Fitting an antibody to a polar site on an Rrf2 family protein

A surface that mixes charged groups with small nonpolar patches poses a chemical problem: a binder must cover the patches while compensating the polar groups for the water they lose. The site considered here, on an Rrf2 family protein from Erysipelotrichales, was of this kind, with acidic and basic side chains among proline, alanine and tyrosine on helices and loops. The binder was an antibody Fv. All structures and effects on binding described here came from computation, not from experiment.

Target sequence: MKLSTKSRYAARCLIDLAIYGKDHPLSITEIGAREEISERYLELIFATLKKAGFIASARGSQGGYQLIRPIESITIYDIIALMETNTSIVNTQDGRDPMKRILMREVWSLIDDNLKAYLSDLTIAELSLS

Starting heavy and light chains: VH: EVQLQESGPSLVKPSQTLSLTCSVTGDSITRNLYSWIRKFPGNKLEYMGYISYDGTTYYHPSLKSRISITRDTSKNQHYLQLSSVTTEDTATYYCANNRLRYWGEGTLVTVSA VL: DIVLTQSPATLSVTPGDSVSLSCRASQSINEFLHWYQQKSHESPRLLIKYASIRLSGIPSRFSGSGSGTDFTLSINSVETEDFGMYFCQQSLLFPYTFGGGTKLEIK

Structure prediction before any mutation:
Amino acid sequence: MKLSTKSRYAARCLIDLAIYGKDHPLSITEIGAREEISERYLELIFATLKKAGFIASARGSQGGYQLIRPIESITIYDIIALMETNTSIVNTQDGRDPMKRILMREVWSLIDDNLKAYLSDLTIAELSLS
Amino acid sequence: EVQLQESGPSLVKPSQTLSLTCSVTGDSITRNLYSWIRKFPGNKLEYMGYISYDGTTYYHPSLKSRISITRDTSKNQHYLQLSSVTTEDTATYYCANNRLRYWGEGTLVTVSA
Amino acid sequence: DIVLTQSPATLSVTPGDSVSLSCRASQSINEFLHWYQQKSHESPRLLIKYASIRLSGIPSRFSGSGSGTDFTLSINSVETEDFGMYFCQQSLLFPYTFGGGTKLEIK
């Protein structure tokens, strides 16, 4: 299974905000330096997270971004659902043998269902507070 | 598994403060987020607010001036207070865990003179 | 606040019928839509999370579909224990909001 860079970076940014931004907003520059992610890419990720109500921007001398959703309420599946156009985690298109293709589709669909169930219970809180 | 139970008075007079307790077993309230929800006559559900693992709270904007959610971690309980109640606050009150997976049994509170 | 509109308000059926319940959101909520059942004198029971993920222990006759603004809960071959209220709930933005409910009742 392969998660896009966008989803992985979004998860890292939310964890970074949970750890370092508890008492004050964090700038994109600070997060980008710490996480080694370009500021341009962070702007794209943060636009999506802000639109979804996960973070808010602040103005003035305390400018930057801050979490506005509790980290217990943010699952890994939430991030995938926001960042990806296709939330199917398993590619079922392979195989040329019709019978083998049907059997593999059933197996991979079961795996896909179980992965979605697991990831929808795995929160940022569990990843950042342990 | 996680179990939640609401308790408190079933009748409250207008202008008084409604006070309810949610007792939690099978989970520590310092490890999760807990919410209060109410169901009005006519089956309308309203999310009232939460208390997070670290005690941080969120309140529905329409209730923000009257609502308080607190906790006692030694008793594994959290509490709802709603001040200045009117008959429009008559509802069944529920506590629920994070992502509303587990709900208490609910307690009907009637606000009447 | 995100408004969730459920239809129909009441659905009268005979056990064995198959039914579909609708939930429409006032704006896109991606897959952040959850379905609950509430029987008389019971608390709400989560059936389906994220539009289509059925919780463990929920009968396979329940299924959910949709994304964005239009969502459906389907019940294949309704059983007598299925009668009660069904609510949708969105979790994209706080405050969480609920639909007005669909009452599934015996014909």

Residues are numbered sequentially along each chain. Every round began from the current lead, the best design up to that point, and was compared with it.

Round 1 combined heavy Asn98 to Asp with light Phe32 to Tyr, and predicted affinity fell. In CDR-H3, the asparagine had donated a hydrogen bond to the backbone of target Glu72. Aspartate, lacking that donor, held no lasting contact. In CDR-L1, the tyrosine still lay against target Asp78, adding a hydrogen bond to its backbone and contact with Ala81. This pairing could not assign the loss to either change.

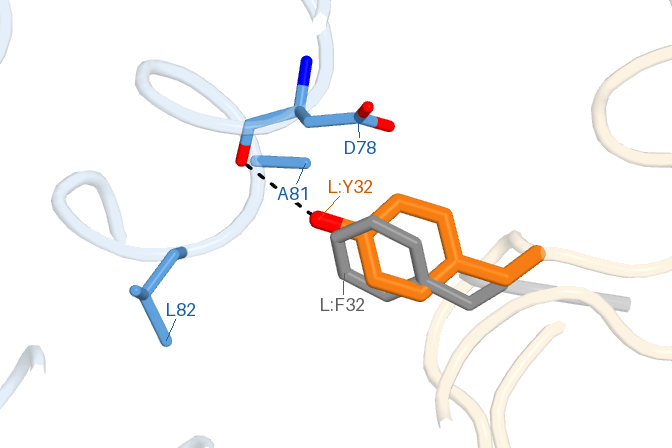
Light Phe32 to Tyr beside target Asp78, Ala81 and Leu82, with the old side chain gray, the new one orange and target residues blue. Each close-up shows one of several predicted models, with close polar atoms joined by dashes; some don't hold up in repeat predictions, and the text doesn't count them.

In round 2, heavy Arg99 to Tyr was predicted to impair binding severely. This CDR-H3 arginine had formed a salt bridge with target Asp121, rested on Thr75 and hydrogen-bonded to the Glu72 backbone. The variant could not be modelled reliably, so the lost positive charge was only a plausible explanation.

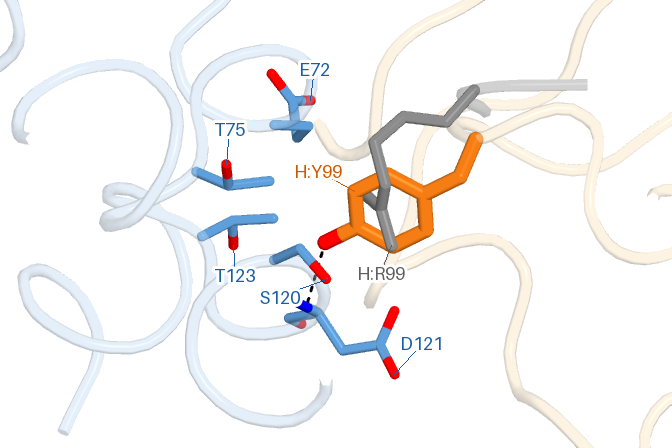
Heavy Arg99 to Tyr near target Glu72, Thr75 and Asp121.

Round 3 paired heavy Tyr53 to Ala with light Phe94 to Tyr, and predicted binding was improved. In CDR-H2, alanine kept the backbone hydrogen bond to target Glu72 but gave up a hydrogen bond to Lys22 and packing against Ile71, Glu72 and Leu129. In CDR-L3, the new tyrosine retained contact with target Arg69 but left Pro70 and Ser73.

Elsewhere, heavy Ser52 met target Pro70 and light Leu93 met target Ala52, while heavy Arg99 lost its hydrogen bond to target Glu72. The interface may have settled into a better fit, though neither change could be credited alone. Both were carried forward.

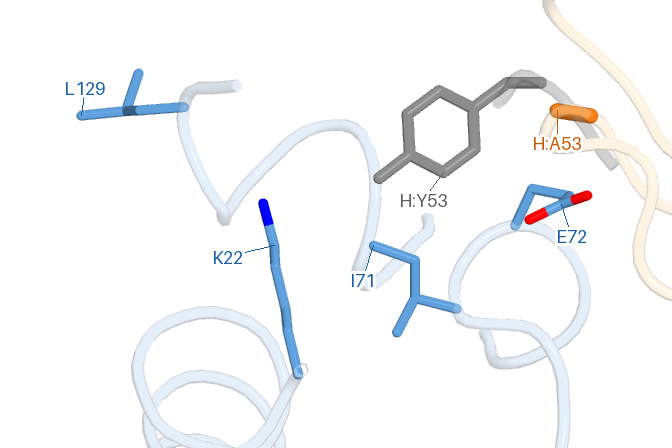
Heavy Tyr53 to Ala near target Lys22, Ile71, Glu72 and Leu129.

Light Tyr50 to Phe, in round 4, was predicted to be roughly neutral. This CDR-L2 ring still lay against target Tyr77, Asp78 and Ser120, but its hydrogen bond to Asp78 disappeared. The hydroxyl apparently contributed little, perhaps because that bond merely replaced one to water. The current lead kept tyrosine.

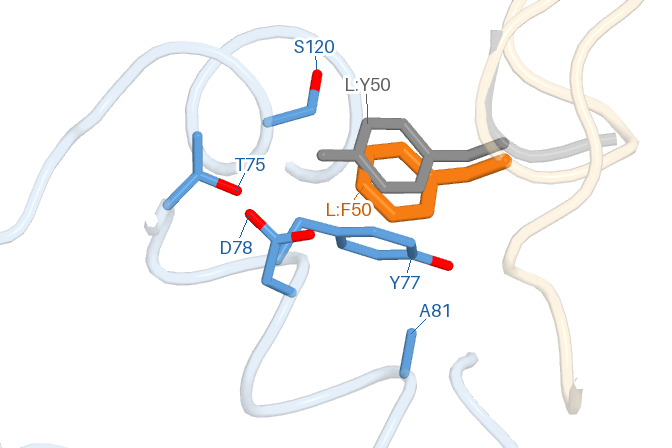
Light Tyr50 to Phe beside target Tyr77, Asp78 and Ser120.

Round 5 tested light Phe32 to Tyr alone, which was predicted to diminish binding. Phenylalanine had covered target Asp78, Ala81 and Leu82. Tyrosine gained a hydrogen bond to the Asp78 backbone but lost the two nonpolar neighbours, and heavy Ser52 parted from target Pro70. The new bond seemingly did not repay the lost packing.

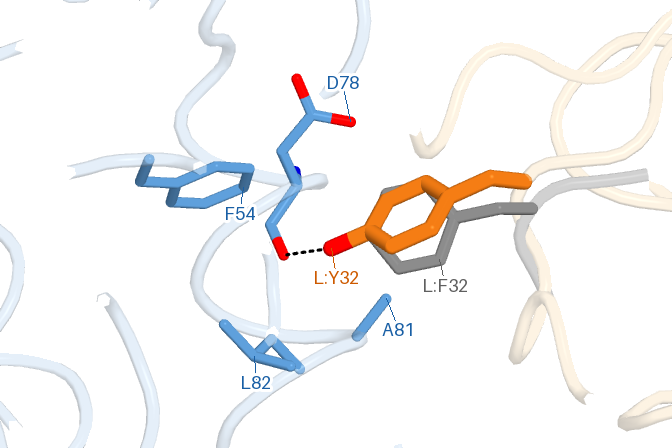
Light Phe32 to Tyr near target Phe54, Asp78, Ala81 and Leu82.

With heavy Arg99 to Glu in round 6, predicted affinity fell sharply. Contact with target Thr75 vanished, and the salt bridge to Asp121 gave way to two carboxylates close together. Replacing attraction with repulsion probably accounted for the large penalty.

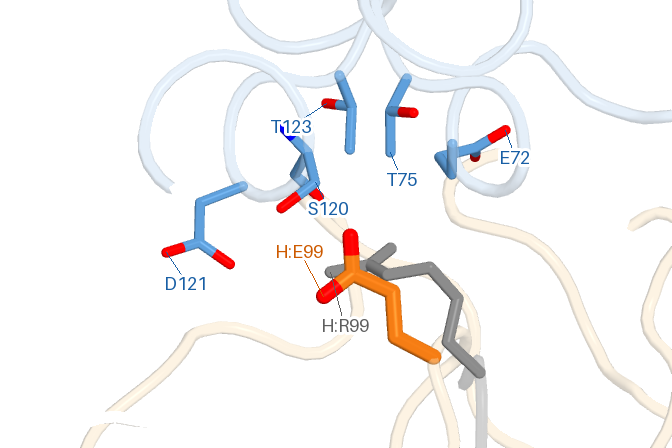
Heavy Arg99 to Glu near target Thr75 and Asp121.

Round 7 introduced heavy Asn98 to Phe and light Leu93 to Glu, a combination predicted to be deleterious. The phenylalanine leaned on target Glu72 and Ser73 but could not supply the amide's hydrogen bond to the Glu72 backbone. Where leucine had made nonpolar contact with target Ala52, glutamate only grazed Ala52 and Arg69. Either loss could have mattered.

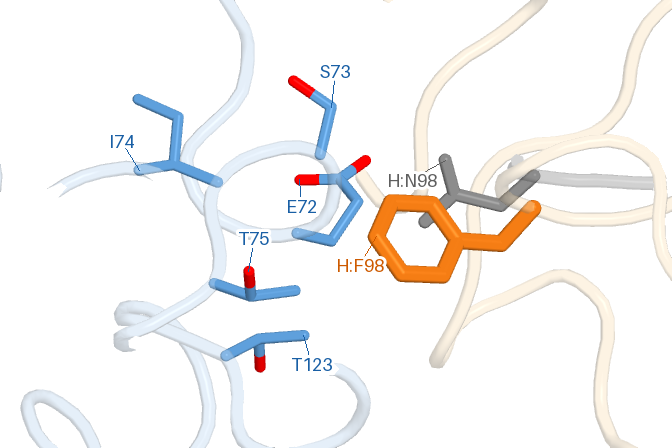
Heavy Asn98 to Phe beside target Glu72 and Ser73.

In round 8, light Tyr50 to Leu reduced predicted binding. Leucine reached target Tyr77 but neither Asp78 nor Ser120. Since phenylalanine had preserved all of that packing, the position appeared to need the breadth of an aromatic ring, beyond simple hydrophobicity.

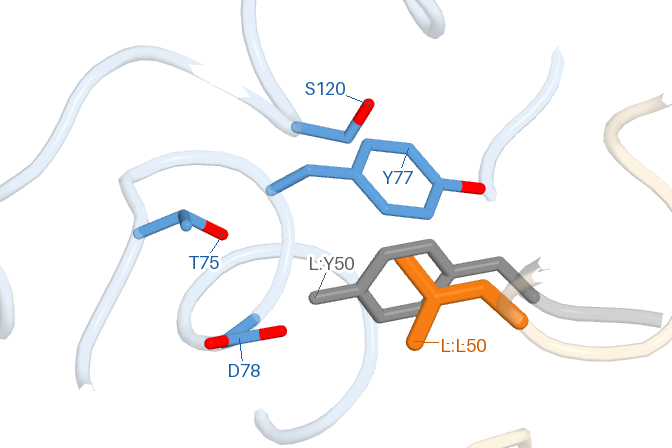
Light Tyr50 to Leu beside target Tyr77, Asp78 and Ser120.

Round 9 changed heavy Tyr50 to Ala and was predicted to impair binding. This CDR-H2 tyrosine had rested against target Pro70, a common pairing of aromatic and proline rings. Alanine made no persistent contact, and heavy Ser52 also left the proline. Heavy Tyr58 now touched it, but apparently did not compensate.

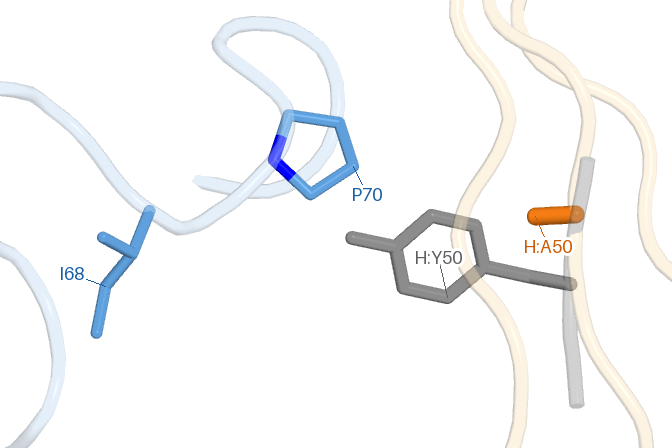
Heavy Tyr50 to Ala near target Ile68 and Pro70.

When round 10 joined light Tyr50 to Leu with light Ile53 to Val, predicted affinity fell steeply. Leucine again held only target Tyr77, while valine, also in CDR-L2, preserved contact with target Lys116 and Ala117. The drop exceeded that of round 8, suggesting an added cost from the shorter valine that the contacts did not explain.

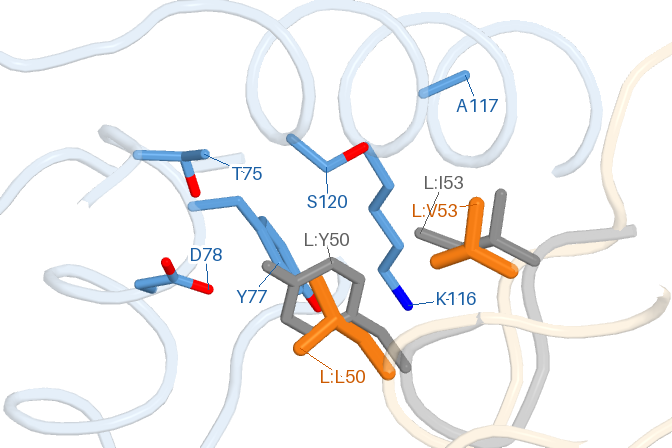
Light Tyr50 to Leu and light Ile53 to Val near target Tyr77, Asp78, Lys116 and Ala117.

In round 11, heavy Arg99 to Lys was predicted to boost binding. Arginine had engaged target Thr75 and Asp121. Lysine instead formed a salt bridge with target Asp78, lay along Ser73 and hydrogen-bonded to its backbone. Light Lys49, in the framework, already paired with target Asp121, so the switch may have spread positive charge more usefully between the aspartates. The lysine joined the current lead.

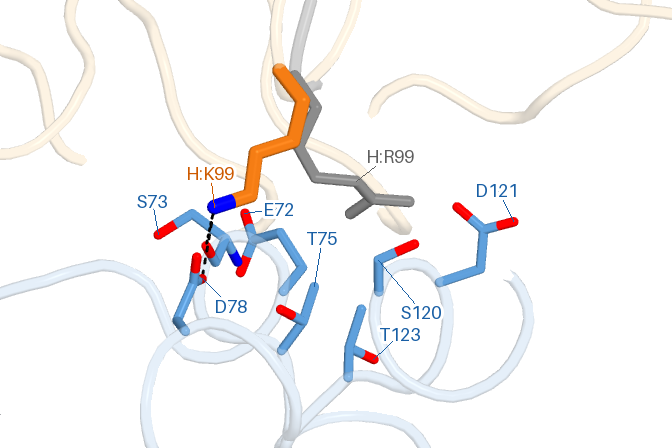
Heavy Arg99 to Lys among target Ser73, Thr75, Asp78 and Asp121.

Round 12 combined heavy Arg31 to Gly with light Ile53 to Val, and predicted binding was reduced. The CDR-H1 arginine had only brushed target Glu72, and glycine held no contact. Valine kept target Lys116 and Ala117 but missed Tyr77, which isoleucine reached in this lead. That loss fitted round 10, although glycine might also have loosened its loop.

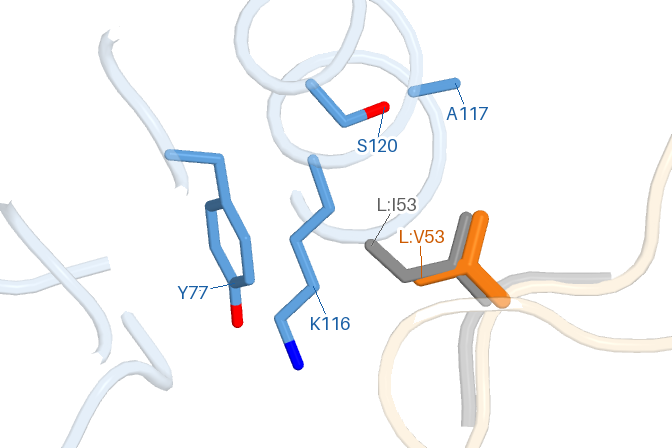
Light Ile53 to Val near target Tyr77, Lys116 and Ala117.

Heavy Leu33 to Lys and light Tyr50 to Leu, in round 13, were together predicted to be strongly deleterious. The CDR-H1 leucine had touched target Pro70 and Glu72. Lysine gained hydrogen bonds to Glu72 and Ser73 but abandoned the proline, while light Leu50 shed the same contacts as before. The penalty was greater than in round 8, on an earlier lead, hinting that nonpolar cover of the proline mattered.

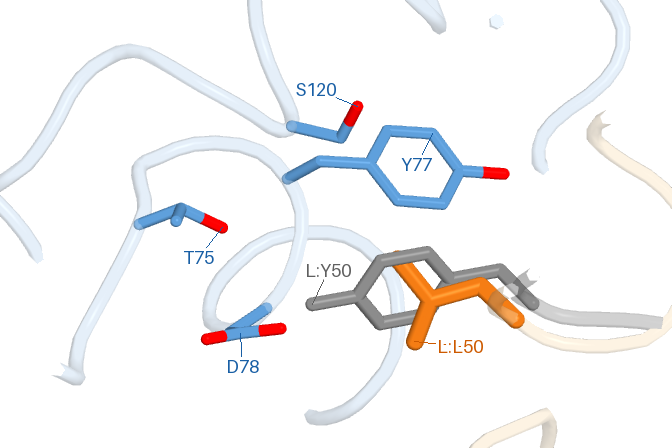
Light Tyr50 to Leu near target Thr75, Tyr77, Asp78 and Ser120.

Round 14 changed heavy Ser52 to Tyr, which was predicted to diminish binding greatly. The tyrosine kept serine's contact with target Pro70, leaned on Glu72, and hydrogen-bonded to Glu72 and the Ile71 backbone. However, heavy Leu33 lost its packing against target Glu72, and heavy Ala53 lost its backbone hydrogen bond to that residue. The bulky ring probably made its contacts by displacing better ones.

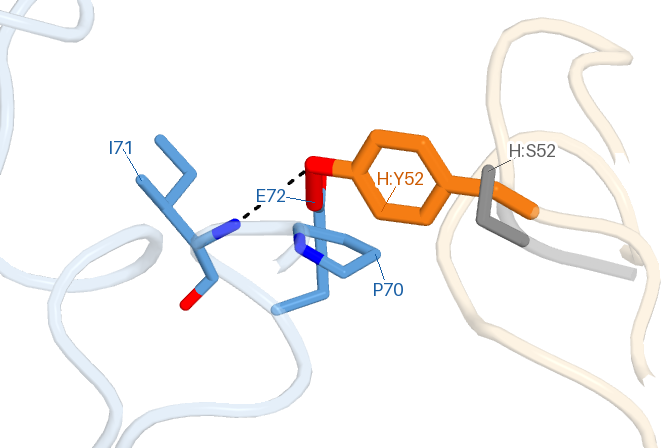
Heavy Ser52 to Tyr beside target Pro70, Ile71 and Glu72.

In round 15, heavy Lys99 to Gln accompanied light Tyr94 to Phe, and predicted affinity fell. Glutamine exchanged the contacts with target Ser73 and Asp78 for a hydrogen bond to the Ser120 backbone. Phenylalanine still touched target Arg69. Light Ser91 gained a hydrogen bond to that arginine, while light Asn30 lost one to target Ala81. Loss of the positive charge was a likely contributor, though not isolated here.

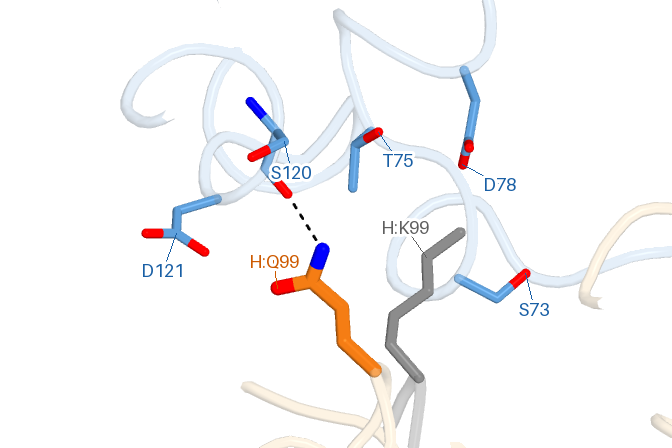
Heavy Lys99 to Gln near target Ser73, Asp78 and Ser120.

Round 16 paired light Leu92 to Lys with light Tyr94 to Phe, and predicted binding was greatly reduced. Both CDR-L3 positions kept their contacts with target Arg69. Elsewhere, heavy Ser52, light Asn30 and light Leu93 lost their respective contacts with target Pro70, Ala81 and Ala52. A positive charge near the arginine may have unsettled the interface, but the two changes were not tested separately.

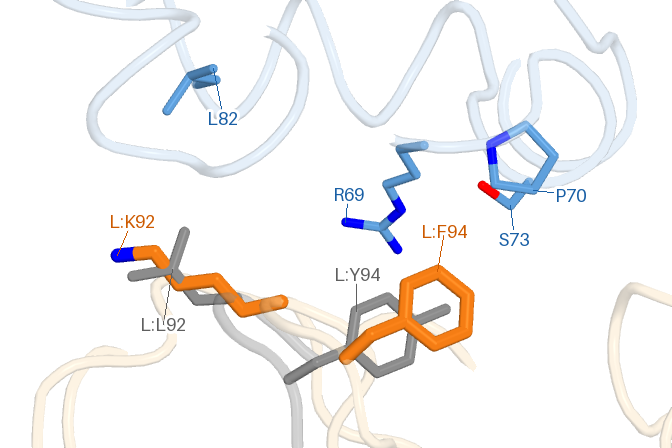
Light Leu92 to Lys and light Tyr94 to Phe near target Arg69, Pro70, Ser73 and Leu82.

The best design overall was the lead from round 11, carrying heavy Tyr53 to Ala, heavy Arg99 to Lys and light Phe94 to Tyr. Its predicted binding was greatly improved over the start, and its interface was modelled with confidence.

Final heavy and light chains: VH: EVQLQESGPSLVKPSQTLSLTCSVTGDSITRNLYSWIRKFPGNKLEYMGYISADGTTYYHPSLKSRISITRDTSKNQHYLQLSSVTTEDTATYYCANNKLRYWGEGTLVTVSA VL: DIVLTQSPATLSVTPGDSVSLSCRASQSINEFLHWYQQKSHESPRLLIKYASIRLSGIPSRFSGSGSGTDFTLSINSVETEDFGMYFCQQSLLYPYTFGGGTKLEIK

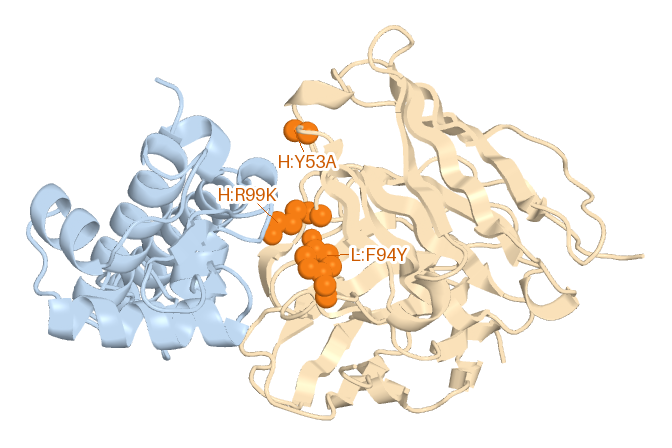
The final complex, with the target pale blue, the binder pale orange and side chains that differ from the start as orange spheres.

Taken together, the predictions favored positive charge facing the target's aspartates, with heavy Lys99 at Asp78 and the unvaried light Lys49 at Asp121. They favored an aromatic ring at light position 50 across target Tyr77, Asp78 and Ser120, probably with isoleucine at light position 53. Light Phe32 suited target Ala81 and Leu82, while heavy Tyr50, and probably heavy Leu33, suited target Pro70. Around target Glu72, the preferred design had small residues at heavy positions 52 and 53 and a hydrogen-bond donor at heavy position 98. Light Leu92 and Tyr94 met target Arg69.

The predictions argued against removing or reversing the charge at heavy position 99, adding bulk at heavy position 52, losing the ring at position 50 of either chain, adding a hydroxyl to light Phe32 and, less certainly, placing lysine at light position 92. Extra hydrogen bonds brought no predicted benefit when they came at the expense of the nonpolar packing around them.